# Shaping a minibinder for a DUF7688 protein

The starting design is a 75-residue minibinder with four helices, and it has no reliably predicted position on its target, a DUF7688 domain-containing protein from Weeksellaceae. All structures and binding outcomes here are computed, and none comes from a laboratory measurement.

Target sequence, possibly one domain of the protein: METKDRAEIHQNGQWILKGDITAIRVIFKNLIGENFQGKAYDDYIEYIALNQGFKKGEIQLYIDKEFIKKGTIK

Starting binder: SPSLEEMLAAFLAQAREIKKEGDDEELRIVVELFVNTFGMTREEFEREMEKVLEKMGGDPEKREAYEKVKEFLPQ

Modelled complex:
């Protein structure tokens, strides 16, 4: 089966965002604030998260319907 | 809510760190994510970012990151 939406980010048992693997992995990394810190970063990430339909809390990354890792939107 | 200025400053700091790691694909995706999220045209982005850079006193690393970001802005 070929699909261009191989990656998904889930929250509270539902997918919120899906797309290609590279883009979704980068978005997931940004949502959990990996390697970036500070209030300005937290505010910026919160705005992006809300625009995509996320809330603060745990999110999960899936690729090809398999769980890969989890992180937290602070 | 953070102001546009605060969000651009945070974005620029992010872009600088990604550029230091040399990951152009991550930078491109992050630029597209920012522009699409905030609904900015190239002209709006450039105008507002120049204001932010002026307030930062001409930090050369951030100026270099901005020049790289411009390569990925939509037309």
């Amino acid at each position: 089966m070929e699909t261009k939406d191989r990656a998904e980010i889930h929250q509270n048992g539902q997918w919120i965002l899906k797309g290609d693997i590279t883009a979704i992995r980068v978005i997931f990394k940004n949502l959990i604030g990996e390697n970036f810190q500070g209030k300005a970063y937290d505010d910026y990430i919160e705005y992006i998260a809300l625009n995509q339909g996320f809330k603060k809390g745990e999110i999960q990354l899936y690729i090809d319907k398999e769980f890969i890792k989890k992180g937290t939107i602070k | 809510s953070p102001s546009l200025e605060e969000m651009l400053a945070a974005f620029l700091a992010q872009a600088r760190e990604i550029k230091k790691e040399g990951d152009d694909e991550e930078l491109r995706i992050v630029v597209e994510l920012f522009v699409n999220t905030f609904g900015m045209t190239r002209e709006e982005f450039e105008r507002e970012m120049e204001k932010v850079l002026e307030k930062m006193g001409g930090d050369p690393e951030k100026r270099e990151a901005y020049e790289k970001v411009k390569e990925f802005l939509p037309q």

Each variant is built from and compared with the parent, the best design up to that point.

## Helices 1 and 2 and their scaffold

Q: What happens when the binder receives Q14I in helix 1 and E26Y in helix 2?

A: The variant ranks lower, so the starting design remains the parent. Both replacements make a polar position more hydrophobic, but neither design is placed with confidence, so contacts cannot explain the difference.

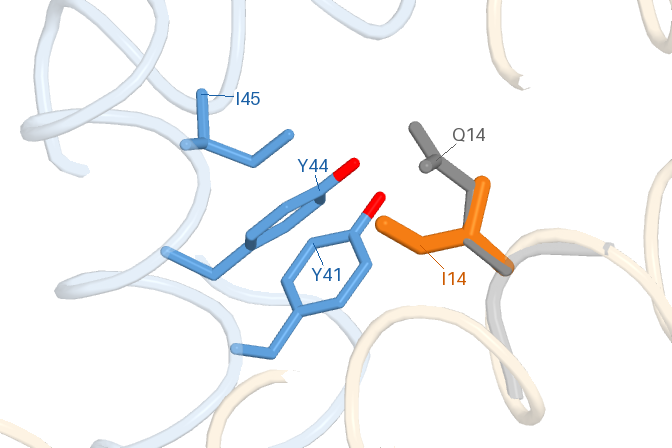
Q14I is shown with the old binder laid onto the new pose, the old side chain gray, the new one orange, and target Tyr41, Tyr44 and Ile45 blue. Throughout, dashed lines are the polar contacts of just the one model drawn; the text goes by what most predictions agree on, which may be fewer bonds.

Q: How does E48N, in helix 3, fare?

A: It is predicted to be advantageous and is carried forward. The binder now has a defined pose, with helices 1 and 2 against a largely helical target surface. Its Asn48 makes no consistent target contact, so any benefit from removing the negative charge is presumably indirect.

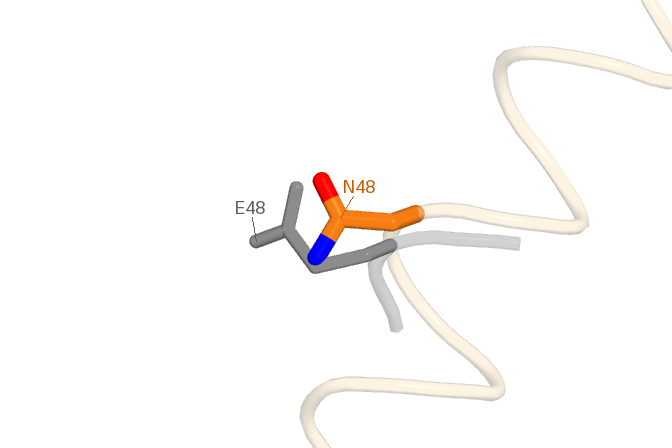
E48N is shown with no target residue near enough to draw.

Q: What does F38A do in helix 2?

A: Predicted affinity falls, and the parent stays. Binder Phe38 rests against target Tyr44 and Tyr47, whereas the alanine variant cannot be placed reliably. A methyl group probably cannot replace the broad surface that the ring offers these tyrosines.

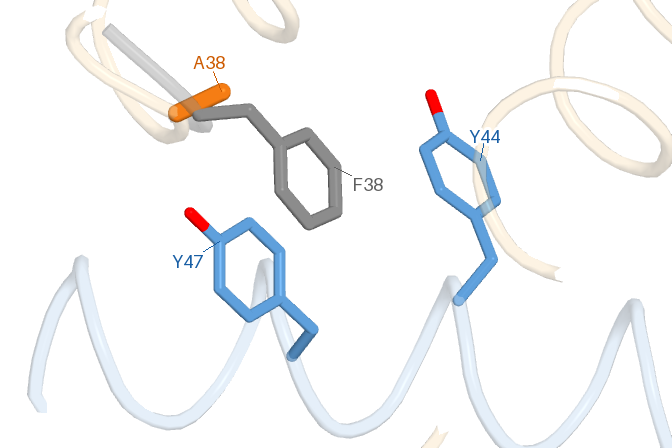
F38A appears beside target Tyr44 and Tyr47.

Q: What follows from combining Q14W in helix 1 with E25M and L33F in helix 2?

A: The combination is computed to be unfavorable and is dropped. In the parent, Gln14 hydrogen-bonds to target Asn30, Tyr41 and Tyr44, while binder Glu25 lies against target Thr22 and binder Leu33 against target Ile48. The variant's pose is uncertain. Tryptophan cannot reproduce an amide's hydrogen bonding, and the new rings may crowd the interface, but no replacement is tested alone.

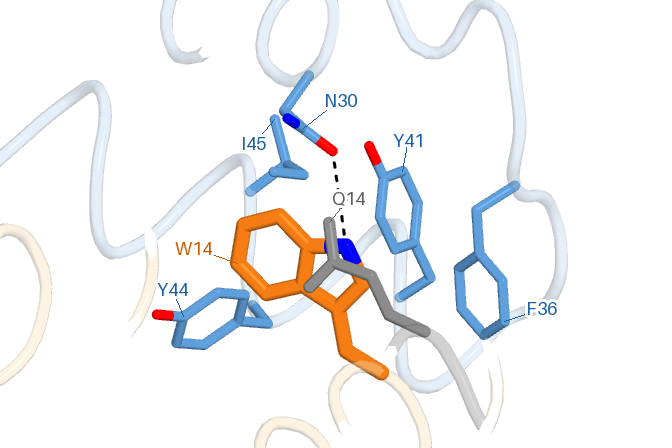
Q14W is drawn among target Asn30, Phe36, Tyr41, Tyr44 and Ile45.

Q: How does the binder respond to E5L and E17W in helix 1, plus T37A in helix 2?

A: Predicted affinity rises sharply, and all three replacements enter the parent. Binder Glu17 has no lasting target contact, but Trp17 reaches Asn35 and Phe36 in a target loop. Binder Ala37 keeps threonine's contacts with target Tyr47, Ile48 and Asn51, while position 5 has no regular partner before or after.

Elsewhere, binder Met7 gains contact with target Asp43, and binder Leu33 with target Ile27. The indole ring plausibly buries extra surface while the smaller alanine lets the helices settle closer, although the credit cannot be divided.

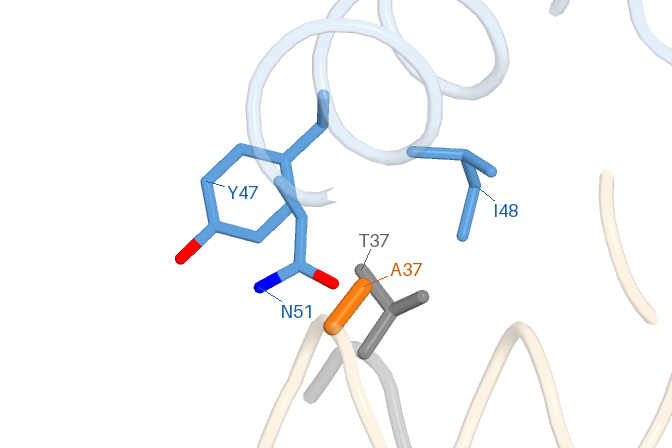
T37A faces target Tyr47, Ile48 and Asn51.

## The center and rim of the binding face

Q: What is the effect of A10E and I18L in helix 1, with N36L in helix 2?

A: The set is predicted to be severely damaging and is discarded. Binder Ala10 nestles against target Tyr41 and Tyr44, while binder Ile18 and Asn36 only graze target Asn30 and Asn51, respectively. The variant has no clear placement. A longer, charged side chain beside the tyrosines is the likeliest cause, though the other replacements may contribute.

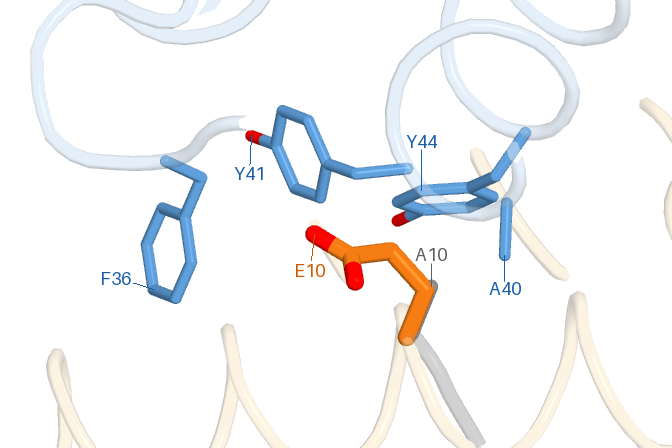
A10E is overlaid on the parent's pose near target Phe36, Ala40, Tyr41 and Tyr44.

Q: Where does a variant with E21V in helix 1, and E25L and F34H in helix 2, rank?

A: It ranks far lower, leaving the parent unchanged. Binder Glu21 forms a salt bridge with target Lys29, and binder Glu25 and Phe34 brush target Thr22 and Ile48, respectively. After the replacements, no dependable pose emerges. Valine cannot pair with a charge, and histidine brings polarity to a nonpolar contact, so either could matter.

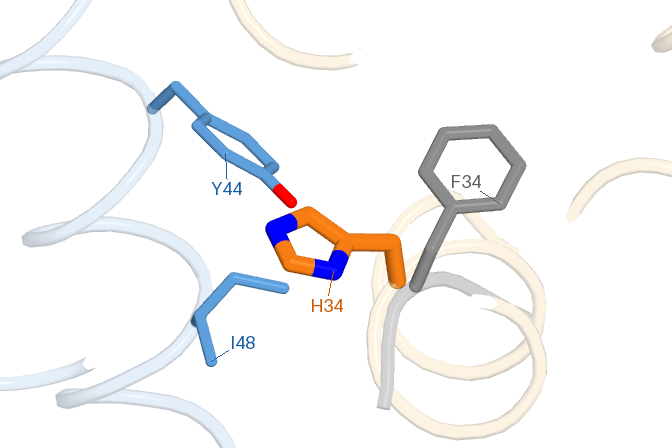
F34H is superimposed on the parent's pose beside target Tyr44 and Ile48.

Q: What comes of pairing M7P in helix 1 with E26D in helix 2?

A: Predicted affinity falls steeply, and neither is kept. Binder Met7 lies along target Asp43, Tyr44 and Tyr47. Binder Glu26 touches target Val26, forms a salt bridge with Lys29 and hydrogen-bonds to Asn30. The variant's position is unresolved, perhaps because proline disturbs the helix and the shorter aspartate cannot reach the same partners.

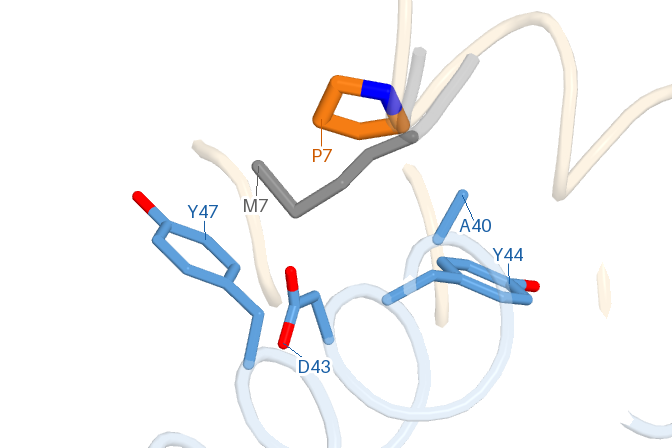
M7P is laid onto the parent's pose by target Ala40, Asp43, Tyr44 and Tyr47.

Q: What if Q14P accompanies W17E and A37T, which restore two starting residues?

A: The result is computed to be highly unfavorable, and the parent stands. Proline removes the amide that bonds to target Asn30 and Tyr44, glutamate replaces the ring against target Asn35 and Phe36, and threonine restores bulk near target Ile48. An earlier parent holds a defined pose with Glu17 and Thr37, so this variant's lack of one points tentatively to the proline.

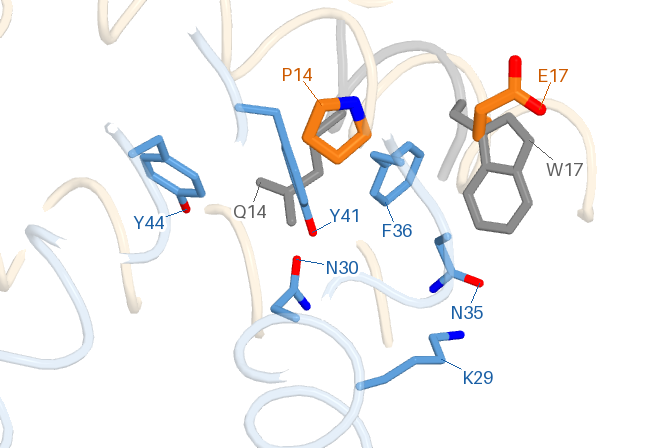
Q14P and W17E appear with target Lys29, Asn30, Asn35, Phe36, Tyr41 and Tyr44.

Q: How do M7A and W17E in helix 1 perform alongside I29V in helix 2?

A: This variant ranks far below the parent and is set aside. Binder Ile29 normally meets target Ala23 and Val26, Met7 covers target Tyr44 and Tyr47, and Trp17 reaches the target loop. All three side chains shrink, and the placement becomes unreliable, which suggests that too much nonpolar surface is lost.

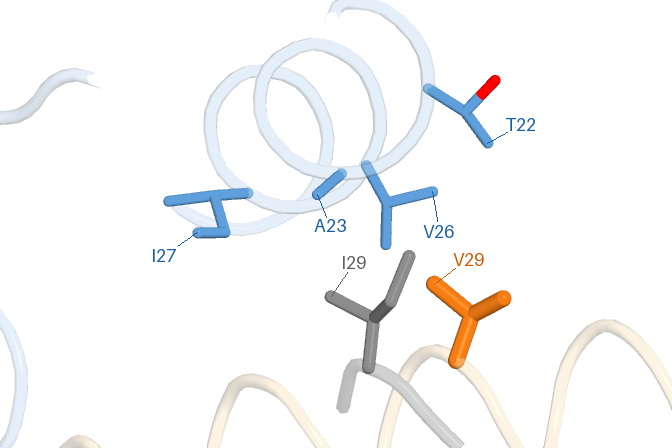
I29V is shown near target Thr22, Ala23, Val26 and Ile27.

Q: What results from F11G and A13V in helix 1, with A37R in helix 2?

A: They are predicted to be very damaging together and are not retained. In the parent, Phe11 leans on target Tyr44, Ala13 skims target Phe36, and Ala37 fits against target Tyr47, Ile48 and Asn51. The variant finds no convincing pose. Glycine removes a ring and may loosen the helix, while arginine is probably too large for alanine's space.

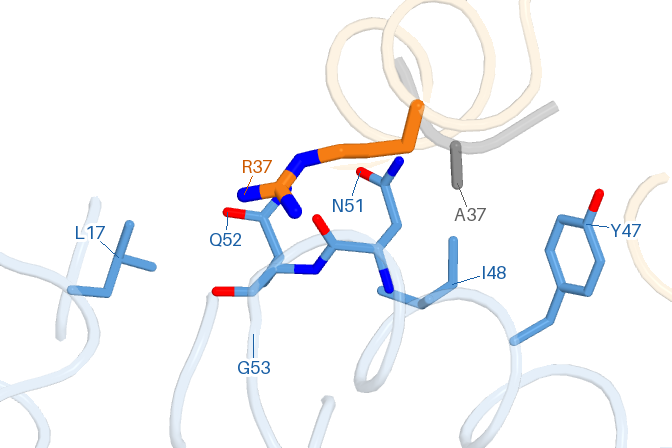
A37R is overlaid on the parent's pose near target residues including Tyr47, Ile48, Asn51 and Gln52.

## Along helix 2

Q: What does F38M do on its own?

A: Predicted affinity falls substantially, so Phe38 stays. In this parent, its ring contacts target Tyr44, Tyr47 and Ile48, whereas methionine retains only Tyr47. Binder Met7 also loses its packing against target Asp43, as does binder Glu26 against target Lys29. A flexible hydrophobic chain apparently cannot seat the binder as the flat ring does.

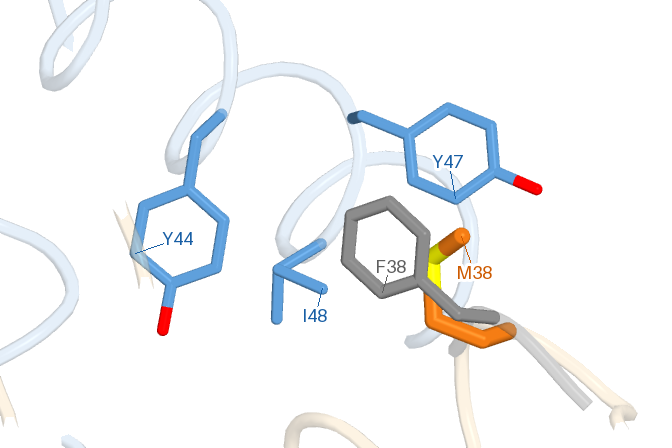
F38M is drawn against target Tyr44, Tyr47 and Ile48.

Q: How does the combination of E25N, I29P and A37P fare?

A: It is computed to be strongly unfavorable and goes no further. The replaced binder residues span helix 2, from contacts with target Thr22, Ala23 and Val26 to those with target Tyr47, Ile48 and Asn51. No trustworthy pose remains. Proline lacks the backbone hydrogen used in helical hydrogen bonds, so two of them probably distort this helix.

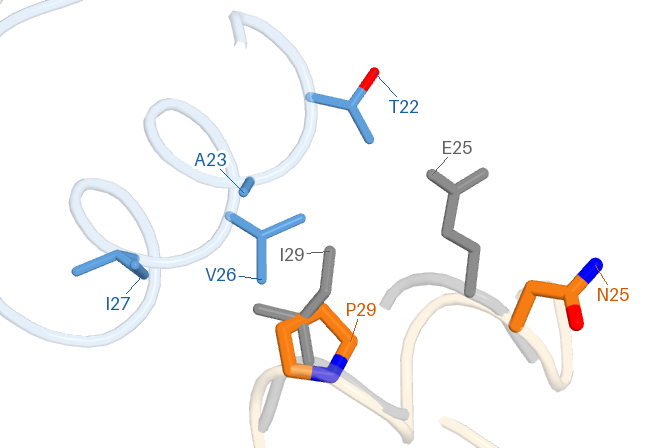
I29P and E25N are laid onto the parent's pose beside target Thr22, Ala23, Val26 and Ile27.

Q: What is the outcome of F38H?

A: The variant ranks much lower and is rejected. The packing of binder Phe38 against target Tyr44, Tyr47 and Ile48 gives way to an uncertain placement. Histidine is aromatic but smaller and more polar, suggesting that a ring alone is insufficient.

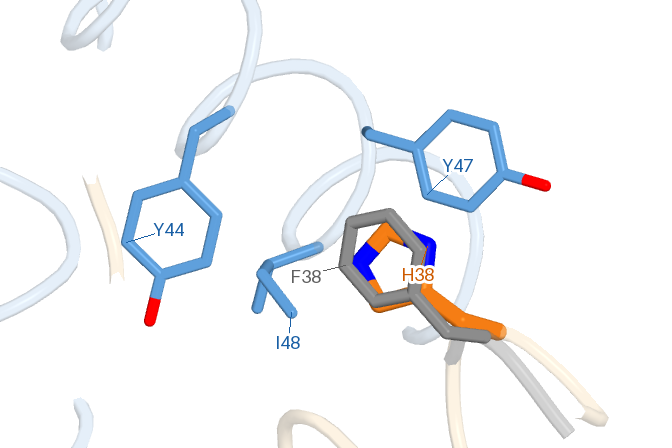
F38H is superimposed on the parent's pose with target Tyr44, Tyr47 and Ile48.

Q: What is the outcome of F38I?

A: Predicted affinity drops markedly, and the parent keeps phenylalanine. Isoleucine is hydrophobic but branched, with no flat face for target Tyr44 and Tyr47, and the variant lacks a settled pose. Together, the alanine, methionine, histidine and isoleucine variants imply that this position needs a large, nonpolar ring.

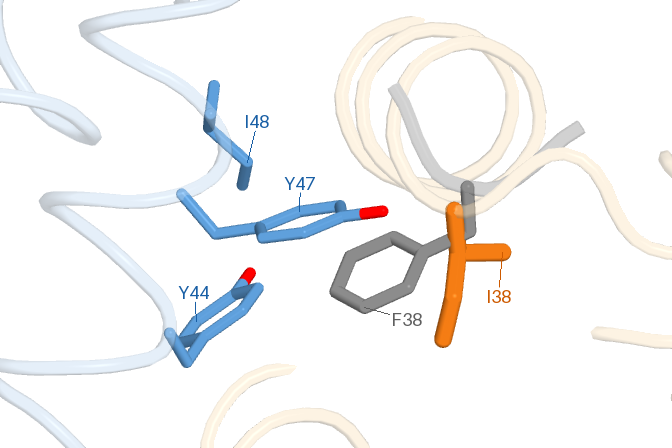
F38I appears next to target Tyr44, Tyr47 and Ile48.

## Helix 1 and the scaffold behind the interface

Q: How does A10S affect the binder?

A: It is predicted to be highly damaging, and Ala10 is retained. The alanine methyl sits against target Tyr41 and Tyr44, and adding just a hydroxyl leaves the pose in doubt. Burying a polar group probably carries a cost, and serine also favors helices less. This fits the earlier variant containing A10E.

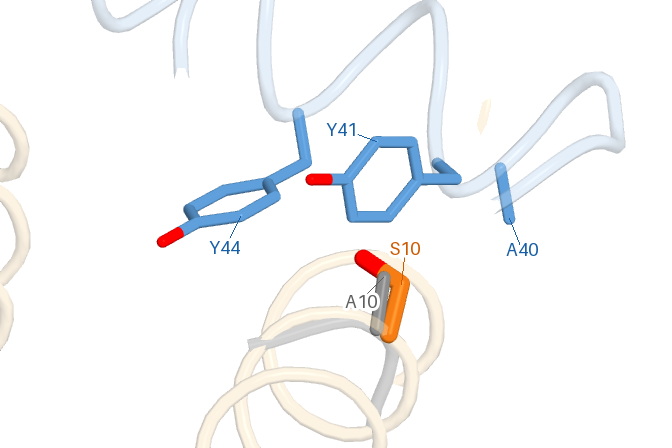
A10S is overlaid on the parent's pose by target Ala40, Tyr41 and Tyr44.

Q: What happens with E43S in helix 3 and K62F in helix 4?

A: The variant ranks higher, and both replacements are kept. Neither binder position consistently touches the target before or after, and binder Glu26 loses its packing against target Lys29 while keeping the salt bridge. These contacts do not explain the gain.

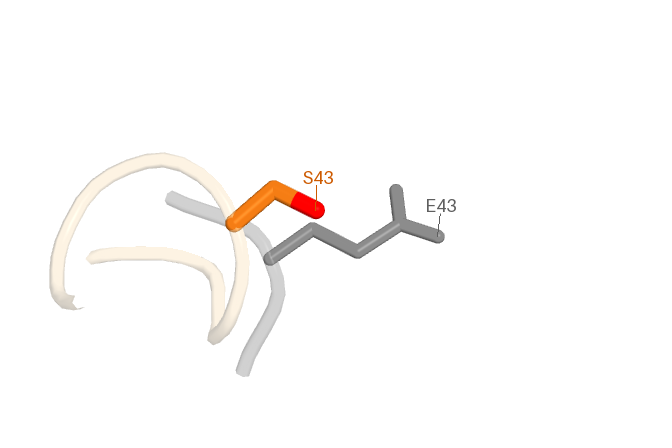
E43S is shown without any target residue within drawing distance.

## What this target wants from a binder

That last variant is the best overall. It carries E5L, E17W, T37A, E43S, E48N and K62F, ranks far above the starting design, and has a confidently predicted interface.

Final binder: SPSLLEMLAAFLAQARWIKKEGDDEELRIVVELFVNAFGMTRSEFERNMEKVLEKMGGDPEFREAYEKVKEFLPQ

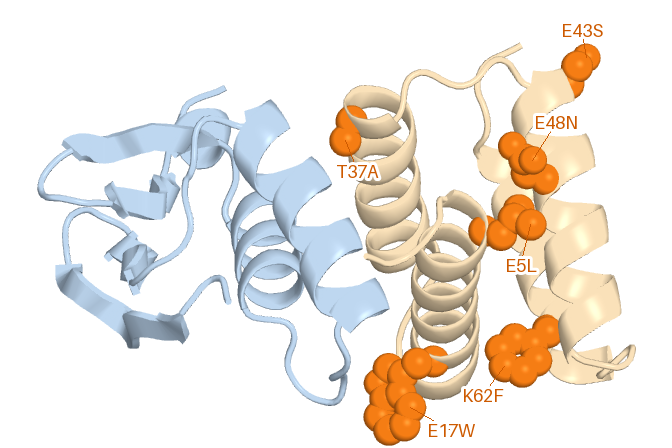
The final complex shows the target in pale blue and the binder in pale orange, with side chains that differ from the start as orange spheres.

The predictions favor two intact helices covering the target's Tyr41, Tyr44, Tyr47 and Ile48. The clearest evidence, from single replacements, supports a large nonpolar ring at binder position 38 and a small nonpolar side chain at position 10. Binder Met7, Phe11 and Phe34 add hydrophobic packing around target Tyr44, and binder Pro2 rests against target Lys39, Ala40 and Asp43.

Other preferences are inferred from modelled contacts and combined replacements. They point to an amide at binder position 14 for hydrogen bonds to target Asn30, Tyr41 and Tyr44, tryptophan at 17 for target Phe36, and glutamate at 26 for target Lys29. Along helix 2, they favor aliphatic side chains at 29 and 33 and a small one at 37, with the backbone of binder Asn36 hydrogen-bonding to target Asn51.

The predictions argue against prolines within either contact helix, polarity at binder position 10, bulk or charge at 37, and smaller, flexible or polar substitutes for Phe38.